# Designing a minibinder against *Methylocella silvestris* acylphosphatase

Target acylphosphatase: MAEKEAVEATVTGNDQQVGFRAMVMKQAIAYNLAGSARNDANEIVHFTLQGDKHRIDSALATLQEGTKRSSDIKIATTSAAIDPGLNAFTIVDWTSSSRNITNTYNLVFELRADDTAISPTDAKAAWHQILEKTLNADDLKKLQPND

Starting binder: MLKKFKQFFKFLQYFSREMNKDVEKIEKNPEISKESRNRVLFVQEKFNEFKKEVLKYMLEDED

The predicted pose of the binder on its target:
Amino acid sequence: MAEKEAVEATVTGNDQQVGFRAMVMKQAIAYNLAGSARNDANEIVHFTLQGDKHRIDSALATLQEGTKRSSDIKIATTSAAIDPGLNAFTIVDWTSSSRNITNTYNLVFELRADDTAISPTDAKAAWHQILEKTLNADDLKKLQPND
Amino acid sequence: MLKKFKQFFKFLQYFSREMNKDVEKIEKNPEISKESRNRVLFVQEKFNEFKKEVLKYMLEDED
């Protein structure tokens, strides 16, 4: 029985321009790790990874290897508390470029076994959550009159 | 490992399809407020930017 661990990390440097949160998501998907990644102010990326210790270590090693090519990107990690119910990797607030949008939009990708087919229903539900946050109630009703 | 990325790519594909369908409906419905239309178009723009960012690294062949 493998115990879960969690880490929290802060990435500094020119990391948002190279899409570092996407690199984290790639490793999380590859190693079946839960967690999150977020672009913050001042070119900072914050991420968490939760799962098997050896897989976390492998993911971090790969991310560190990617920063050695003189990109001025640095990763600082610390232990984090386990969230026992967490089984998804989330990109938090992926639209975080504008103050004229007051809602936070997350993209949640549930971890799945390799052979599981992706249902259109899951993606439709994820989009509808965003649409419901984006349109006012009256306009939302106008868009979906029946079926 | 490649199967995991295919799952994610398919999720993004379905998501984009549903988003684009609703944006088209909104653009064709004059009863939808300009504010709502502008917000959804902004969300579509930002999702397309995010999709490019994510796919760049997941489609790259790394040694």

Nothing was measured in the laboratory; all structures and effects on binding are computed predictions.

## D22P, E31K and R39V

In the starting binder, the first reference, D22 hydrogen-bonded to target W127 and touched L131 and L143. Binder E31 made a backbone hydrogen bond to target K142, and R39 lay against target T134. The predicted outcome was a large loss of affinity, with no reliable bound pose. Proline may have distorted the first helix, although the substitutions were not separated.

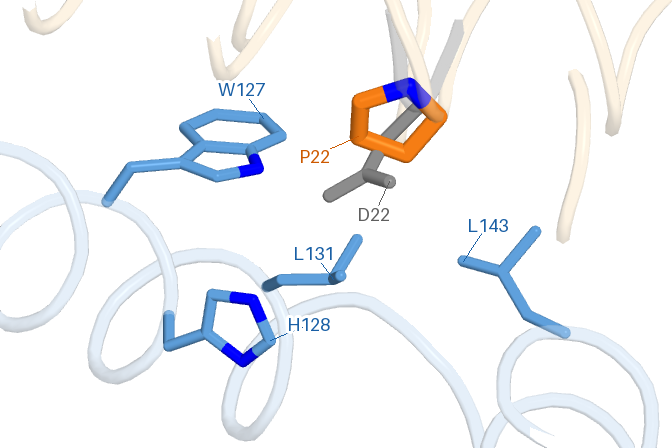
D22P near target W127, L131 and L143, with the old side chain gray, the new one orange and the target blue. Each close-up shows one of several predicted models, with close polar atoms joined by dashes; the description keeps to bonds found in a majority of the models.

## Y14M, S33R and K46Y

Binder Y14 rested on target I118, S119 and P120, S33 hydrogen-bonded to target D139, and K46 touched target W94 and T95. The modelled grip loosened sharply, and the binder could not be placed with confidence. Losing the tyrosine ring or the serine hydroxyl could have contributed.

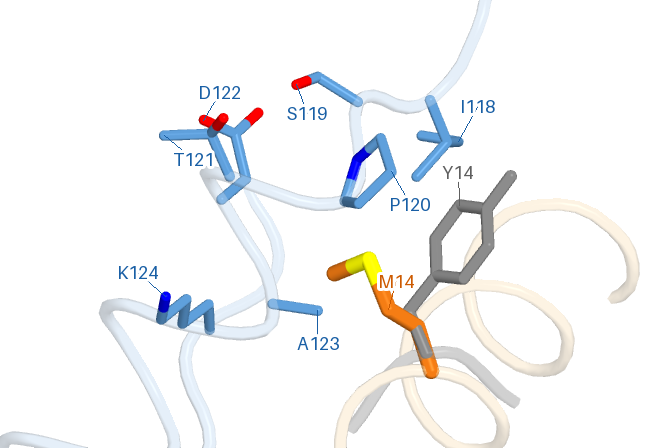
Y14M near target I118, S119 and P120.

## D22M, K46Y and F50V

Along with D22 and K46, this variant changed F50, which packed against target R21, I91 and L107. Interaction was predicted to be strongly disfavoured. Binder Y46 gained hydrogen bonds to the backbone of target W94, T95 and Y105, but M22 lacked the bond to target W127, and V50 left target R21 and I91. The new bonds apparently could not offset those losses.

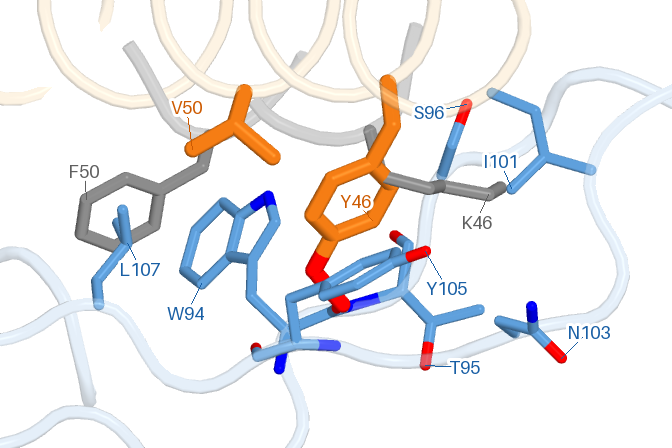
K46Y and F50V near target W94, T95, Y105 and L107.

## F11Y, E18K and N29E

Binder F11 sat among target L107, F109, I118, A123 and A126. Binder E18 touched target K124 and W127, while N29 only grazed target K142. The variant was predicted to bind on par with the reference and was not kept. Binder Y11 hydrogen-bonded to the backbone of target V108 but left L107, I118 and A126, perhaps an even trade. Binder K18 and E29 kept their predecessors' contacts.

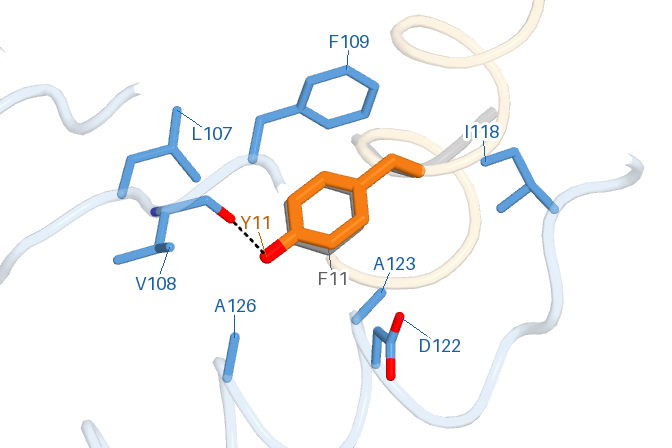
F11Y near target L107, V108, F109 and A123.

## K3E, I32V and E62Y

Binder K3 brushed target D114, loop residue I32 packed against target D139 and K142, and E62 had no lasting contact. The prediction was a large loss of affinity, without a dependable pose. Valine may have been too short to support the loop, or binder E3 may have repelled target D114.

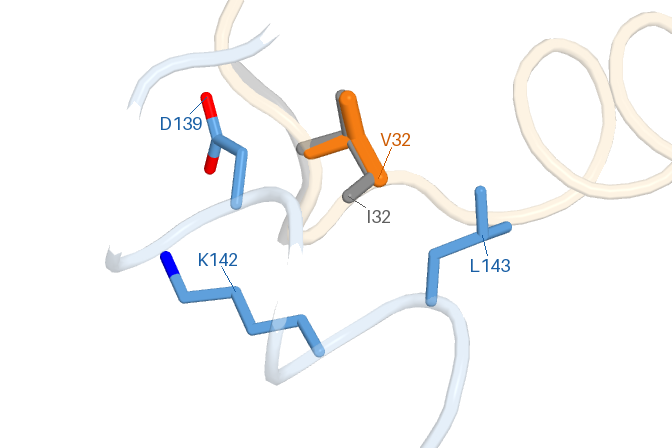
I32V near target D139, K142 and L143.

## F5W, F15Q and E53Y

Binder F5 covered target K26, I29 and A30, F15 lay on target A126, W127 and I130, and E53 formed a salt bridge with target R21. The computed grip loosened. Binder Q15 no longer reached target W127 or I130, Y53 gave up the salt bridge, and W5 shifted toward target M25. A polar amide probably suited the hydrophobic patch less well than a ring.

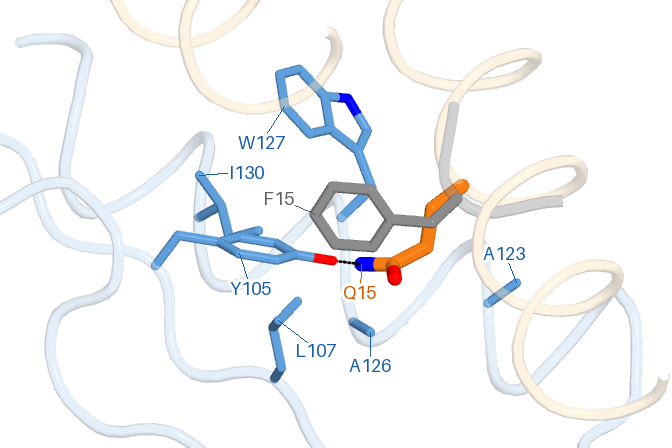
F15Q near target A126, W127 and I130.

## K3L, F8L and V43M

Besides K3, this variant altered F8, which touched target M25, I29 and F109, and V43, which touched target W94 and Y105. The model strongly disfavoured the interaction and found no convincing pose. Both packing residues stayed hydrophobic, so shape may have mattered, although the lost charge at position 3 could also be responsible.

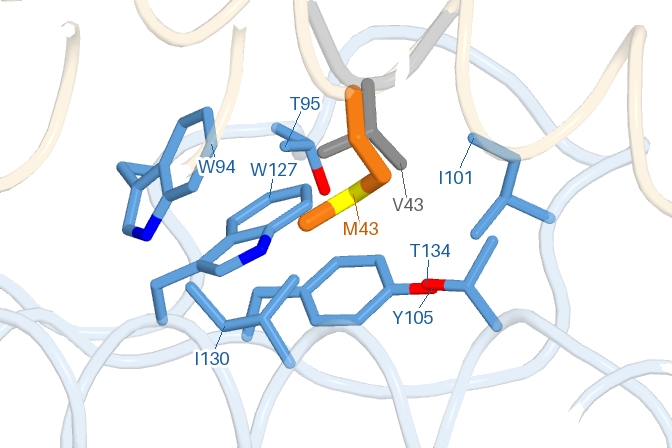
V43M near target W94 and Y105.

## K10L, E18K and K25A

Binder K10 leaned on target I118, E18 on target K124 and W127, and K25 on target L143. This was likely a far poorer binder than the reference, as no trustworthy pose was predicted. Because E18K had been tolerated in another combination, suspicion fell on the lost lysines, whose long aliphatic stems can cover hydrophobic residues.

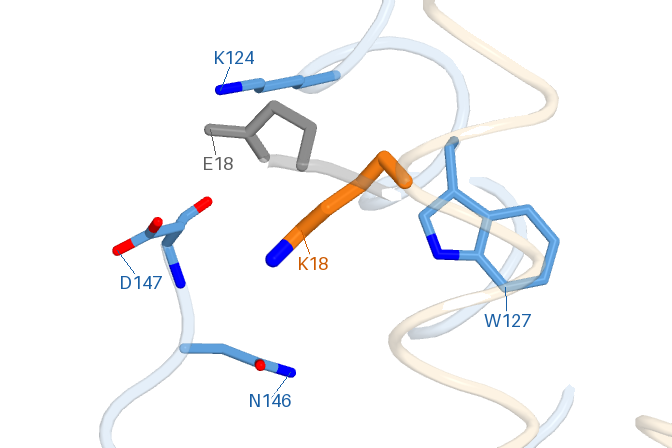
E18K near target K124 and W127.

## K4D, F5M and E31Y

Binder K4 formed a salt bridge with target D114 and hydrogen bonds to target N32 and the R112 backbone. Binder F5 covered target K26, I29 and A30, and E31 held target K142. The predicted outcome was a steep fall in affinity, with the pose unresolved. Possible causes included an aspartate facing target D114 and the missing ring at position 5.

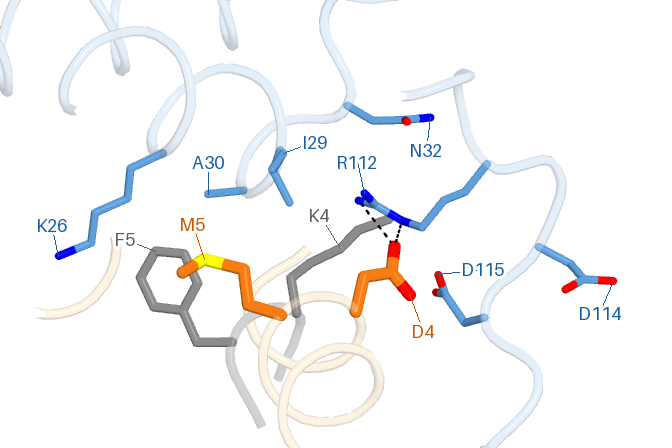
K4D and F5M near target I29, A30 and D114.

## Y14F, V43N and F47E

Binder Y14 lay along target I118 to P120, while V43 and F47 on the second helix both packed against target W94. The predicted grip weakened greatly, and no clear pose emerged. Putting an amide and a charge against tryptophan probably spoiled hydrophobic packing, though the lost tyrosine hydroxyl may also have counted.

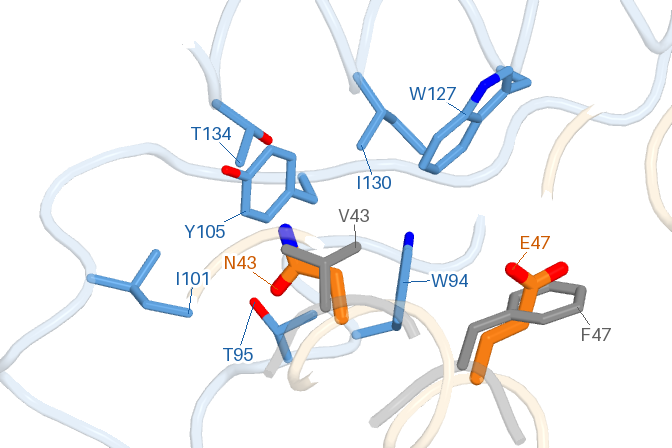
V43N and F47E near target W94 and Y105.

## K4Y, Y14E and R17S

Binder K4 paired with target D114, Y14 rested on target I118 to P120, and R17 had no persistent partner. Interaction was computed to be heavily disfavoured, leaving the pose uncertain. Tyrosine could not replace the salt bridge, and glutamate was presumably a poor cover for target P120.

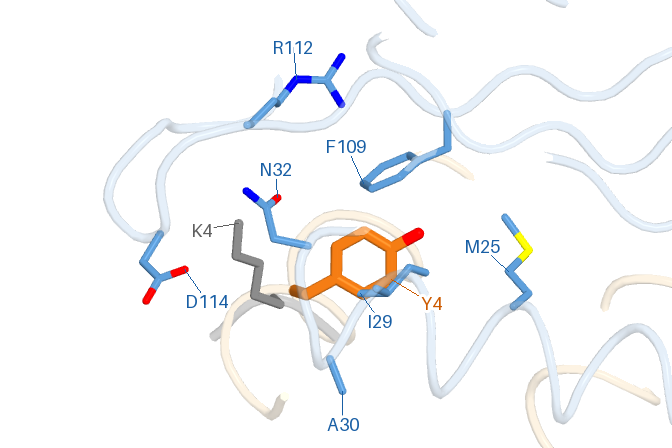
K4Y near target N32, R112 and D114.

## Q7R, E18F and F42Q

Binder Q7 hydrogen-bonded to the backbone of target A113, D114 and T116. Binder E18 touched target K124 and W127, and F42 skimmed target N100. The variant was predicted to be a better binder and became the reference, carrying all three substitutions forward.

Binder F18 kept the old contacts and added target P120 and A123, plausibly burying more nonpolar surface. Binder R7 packed against target D115 and I118 without the backbone bonds, and Q42 remained peripheral. The gain came even though binder K4 lost its salt bridge and hydrogen bonds, so these were apparently dispensable in this setting.

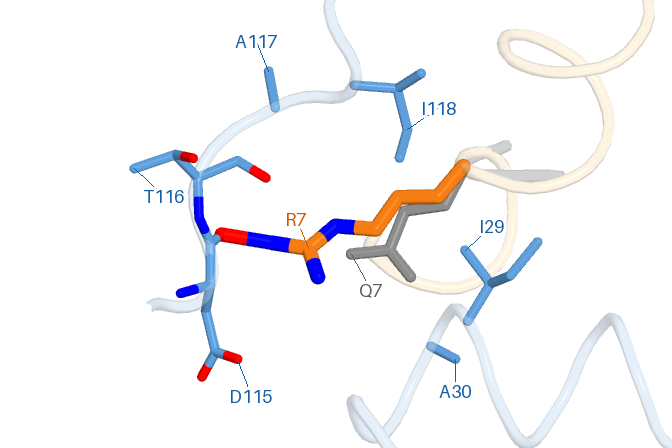
Q7R near target D115, T116 and I118.

## K4N, I32Y and V40Y

In the new reference, K4 touched target A30, I32 target D139 and K142, and V40 target W127. The prediction was a large loss of affinity. Yet N4 hydrogen-bonded to target I29 and N32, Y32 reached target L143, and Y40 added target L131 and T134. Binder D22 and E31 lost packing against target W127 and K142, respectively, so the bulky tyrosines may have displaced their neighbours.

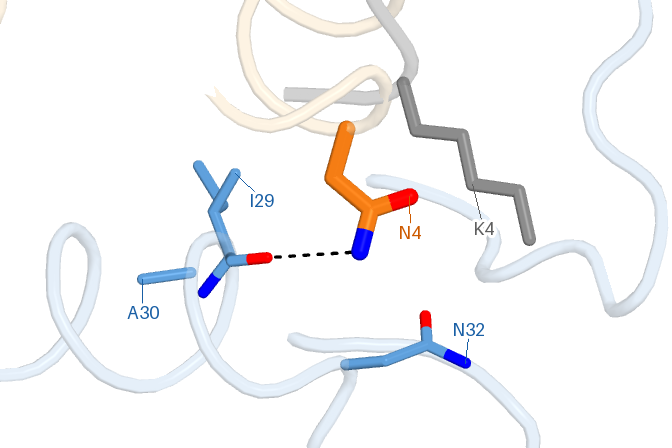
K4N near target I29, A30 and N32.

## M19F, D22E and S36T

Binder M19 and D22 both met target W127, the latter through a hydrogen bond, and S36 hydrogen-bonded to target D139. The modelled grip slackened severely, with no credible pose. Each replacement was chemically similar but larger, suggesting little spare room at one or more of these sites.

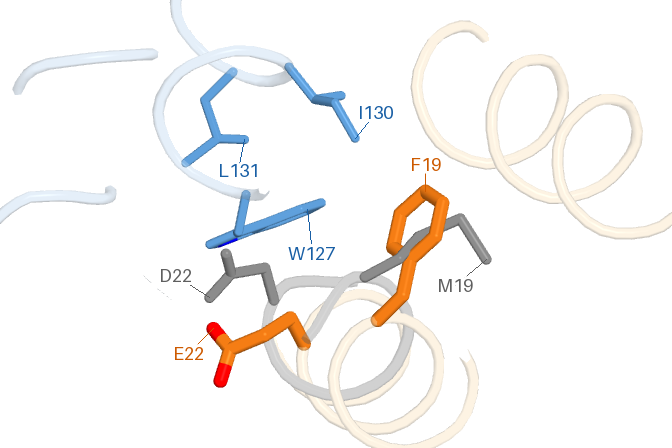
D22E and M19F near target W127, I130 and L131.

## F8M, Y14D and E45D

Binder F8 touched target M25 and I29, Y14 touched target I118 to P120, and E45 had no stable contact. Interaction was predicted to be disfavoured. Binder M8 kept its partners and added target F109, whereas D14 merely grazed target A123 and D45 stayed clear. Binder K10, F11 and F15 also lost some packing. Uncovering target I118 to P120 was the most visible likely cause.

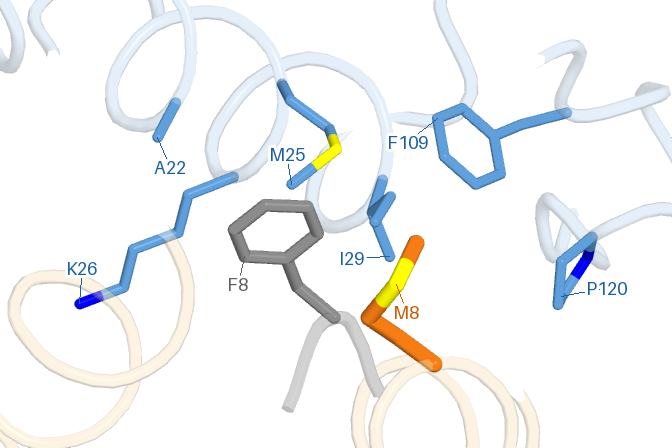
F8M near target M25, I29 and F109.

## D22Y, S36I and V40M

Binder D22 and V40 lay against target W127, with D22 hydrogen-bonded to it, and S36 bonded to target D139. The model rated this a much poorer binder than the reference and could not settle on a pose. Isoleucine had no hydroxyl to offer, and the larger residues may again have crowded target W127.

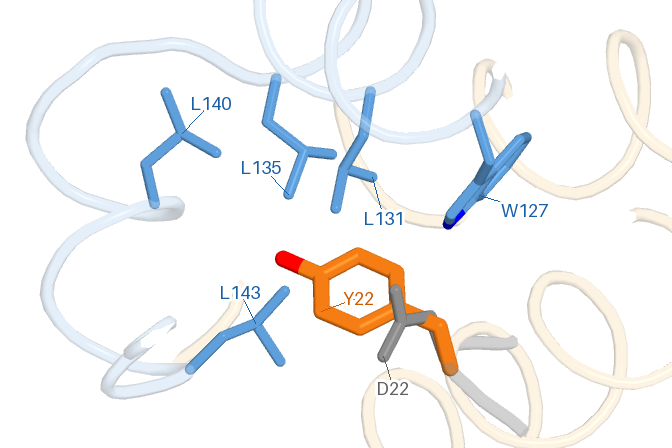
D22Y near target W127, L131 and L143.

## L2N, F5Y and Y57V

Binder L2 had no regular partner, F5 packed against target K26 and A30, and Y57 by now only brushed target G19. The predicted outcome was a gain of affinity, and this variant became the reference with all three substitutions.

Binder V57 packed against target A22 and M23 and made a backbone hydrogen bond to target K26. Binder Y5 added target I29, while N2 stayed off the interface. The compact valine may have seated the helix end more closely, but no substitution was tested alone.

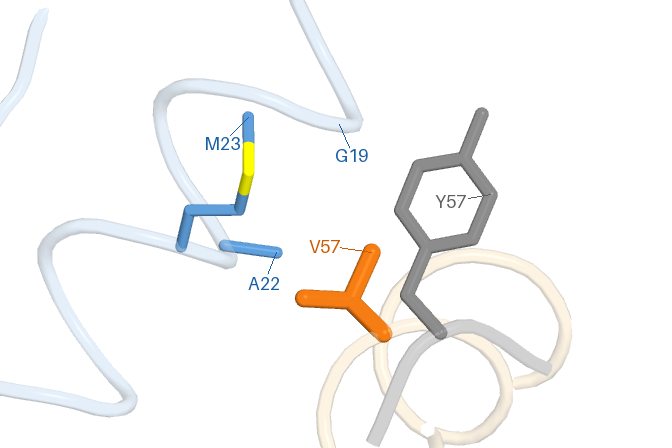
Y57V near target G19, A22 and M23.

## K21E, E31F and E62K

Binder K21 had no consistent contact, E31 packed against and hydrogen-bonded to target K142, and E62 grazed target K26. The computed grip neither tightened nor loosened, so the reference stayed. Binder F31 lost the packing but kept the bond, which used its backbone, and E21 and K62 made no lasting contacts. This suggested that the earlier losses with E31K and E31Y owed more to their companion substitutions.

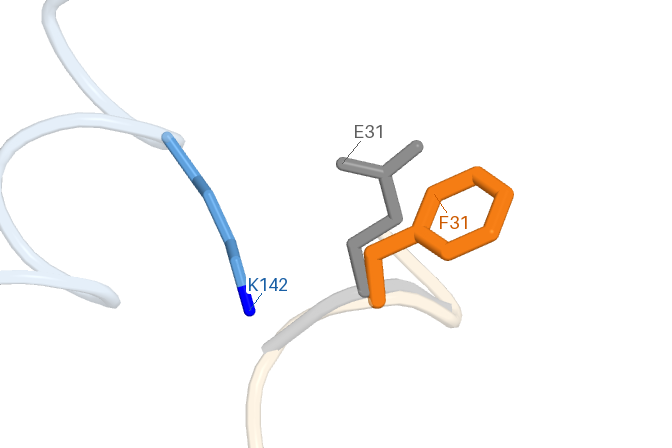
E31F near target K142.

## F11I, F18E and I32Q

Binder F11 packed against target L107, F109, D122, A123 and A126, F18 against target P120, A123, K124 and W127, and I32 against target D139 and K142. Interaction was predicted to be strongly disfavoured, and no firm pose was found. Removing both rings probably stripped much of the first helix's packing, although Q32 may have shared the blame.

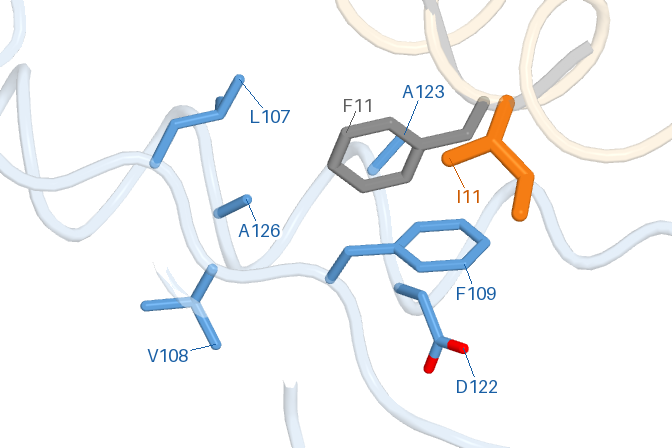
F11I near target L107, F109, A123 and A126.

## The final design

The best design combined L2N, F5Y, Q7R, E18F, F42Q and Y57V. It was predicted to bind far better than the start, with a confidently modelled interface in which binder R7 now formed a salt bridge with target D122, despite lying near target R112.

Final binder: MNKKYKRFFKFLQYFSRFMNKDVEKIEKNPEISKESRNRVLQVQEKFNEFKKEVLKVMLEDED

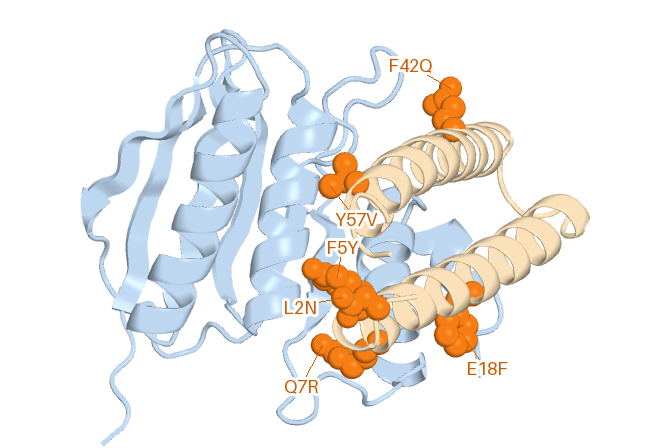
The final complex, with the target pale blue, the binder pale orange and side chains that differ from the start as orange spheres.

## What this target wants from a binder

Because substitutions came in groups, these preferences are inferences. The predictions favoured an aromatic face on the first helix: binder Y5 and F8 around target I29, F11 (or tyrosine) by target F109, Y14 on target P120, and F15 and F18 against target W127. Arginine suited position 7, near target D115 and D122.

Around the loop, they favoured keeping D22 bonded to target W127, S33 and S36 bonded to target D139, and I32 against target K142. On the second helix, they favoured compact valines at 40, 43 and 57, with F47 and F50 against target W94. Binder positions 21, 29, 31 and 62 tolerated some change.

The predictions argued against polar replacements at aromatic packing sites, extra bulk at 22, 36 and 40, and replacing I32. Added contacts alone were a poor guide, since variants that gained hydrogen bonds could still lose predicted affinity.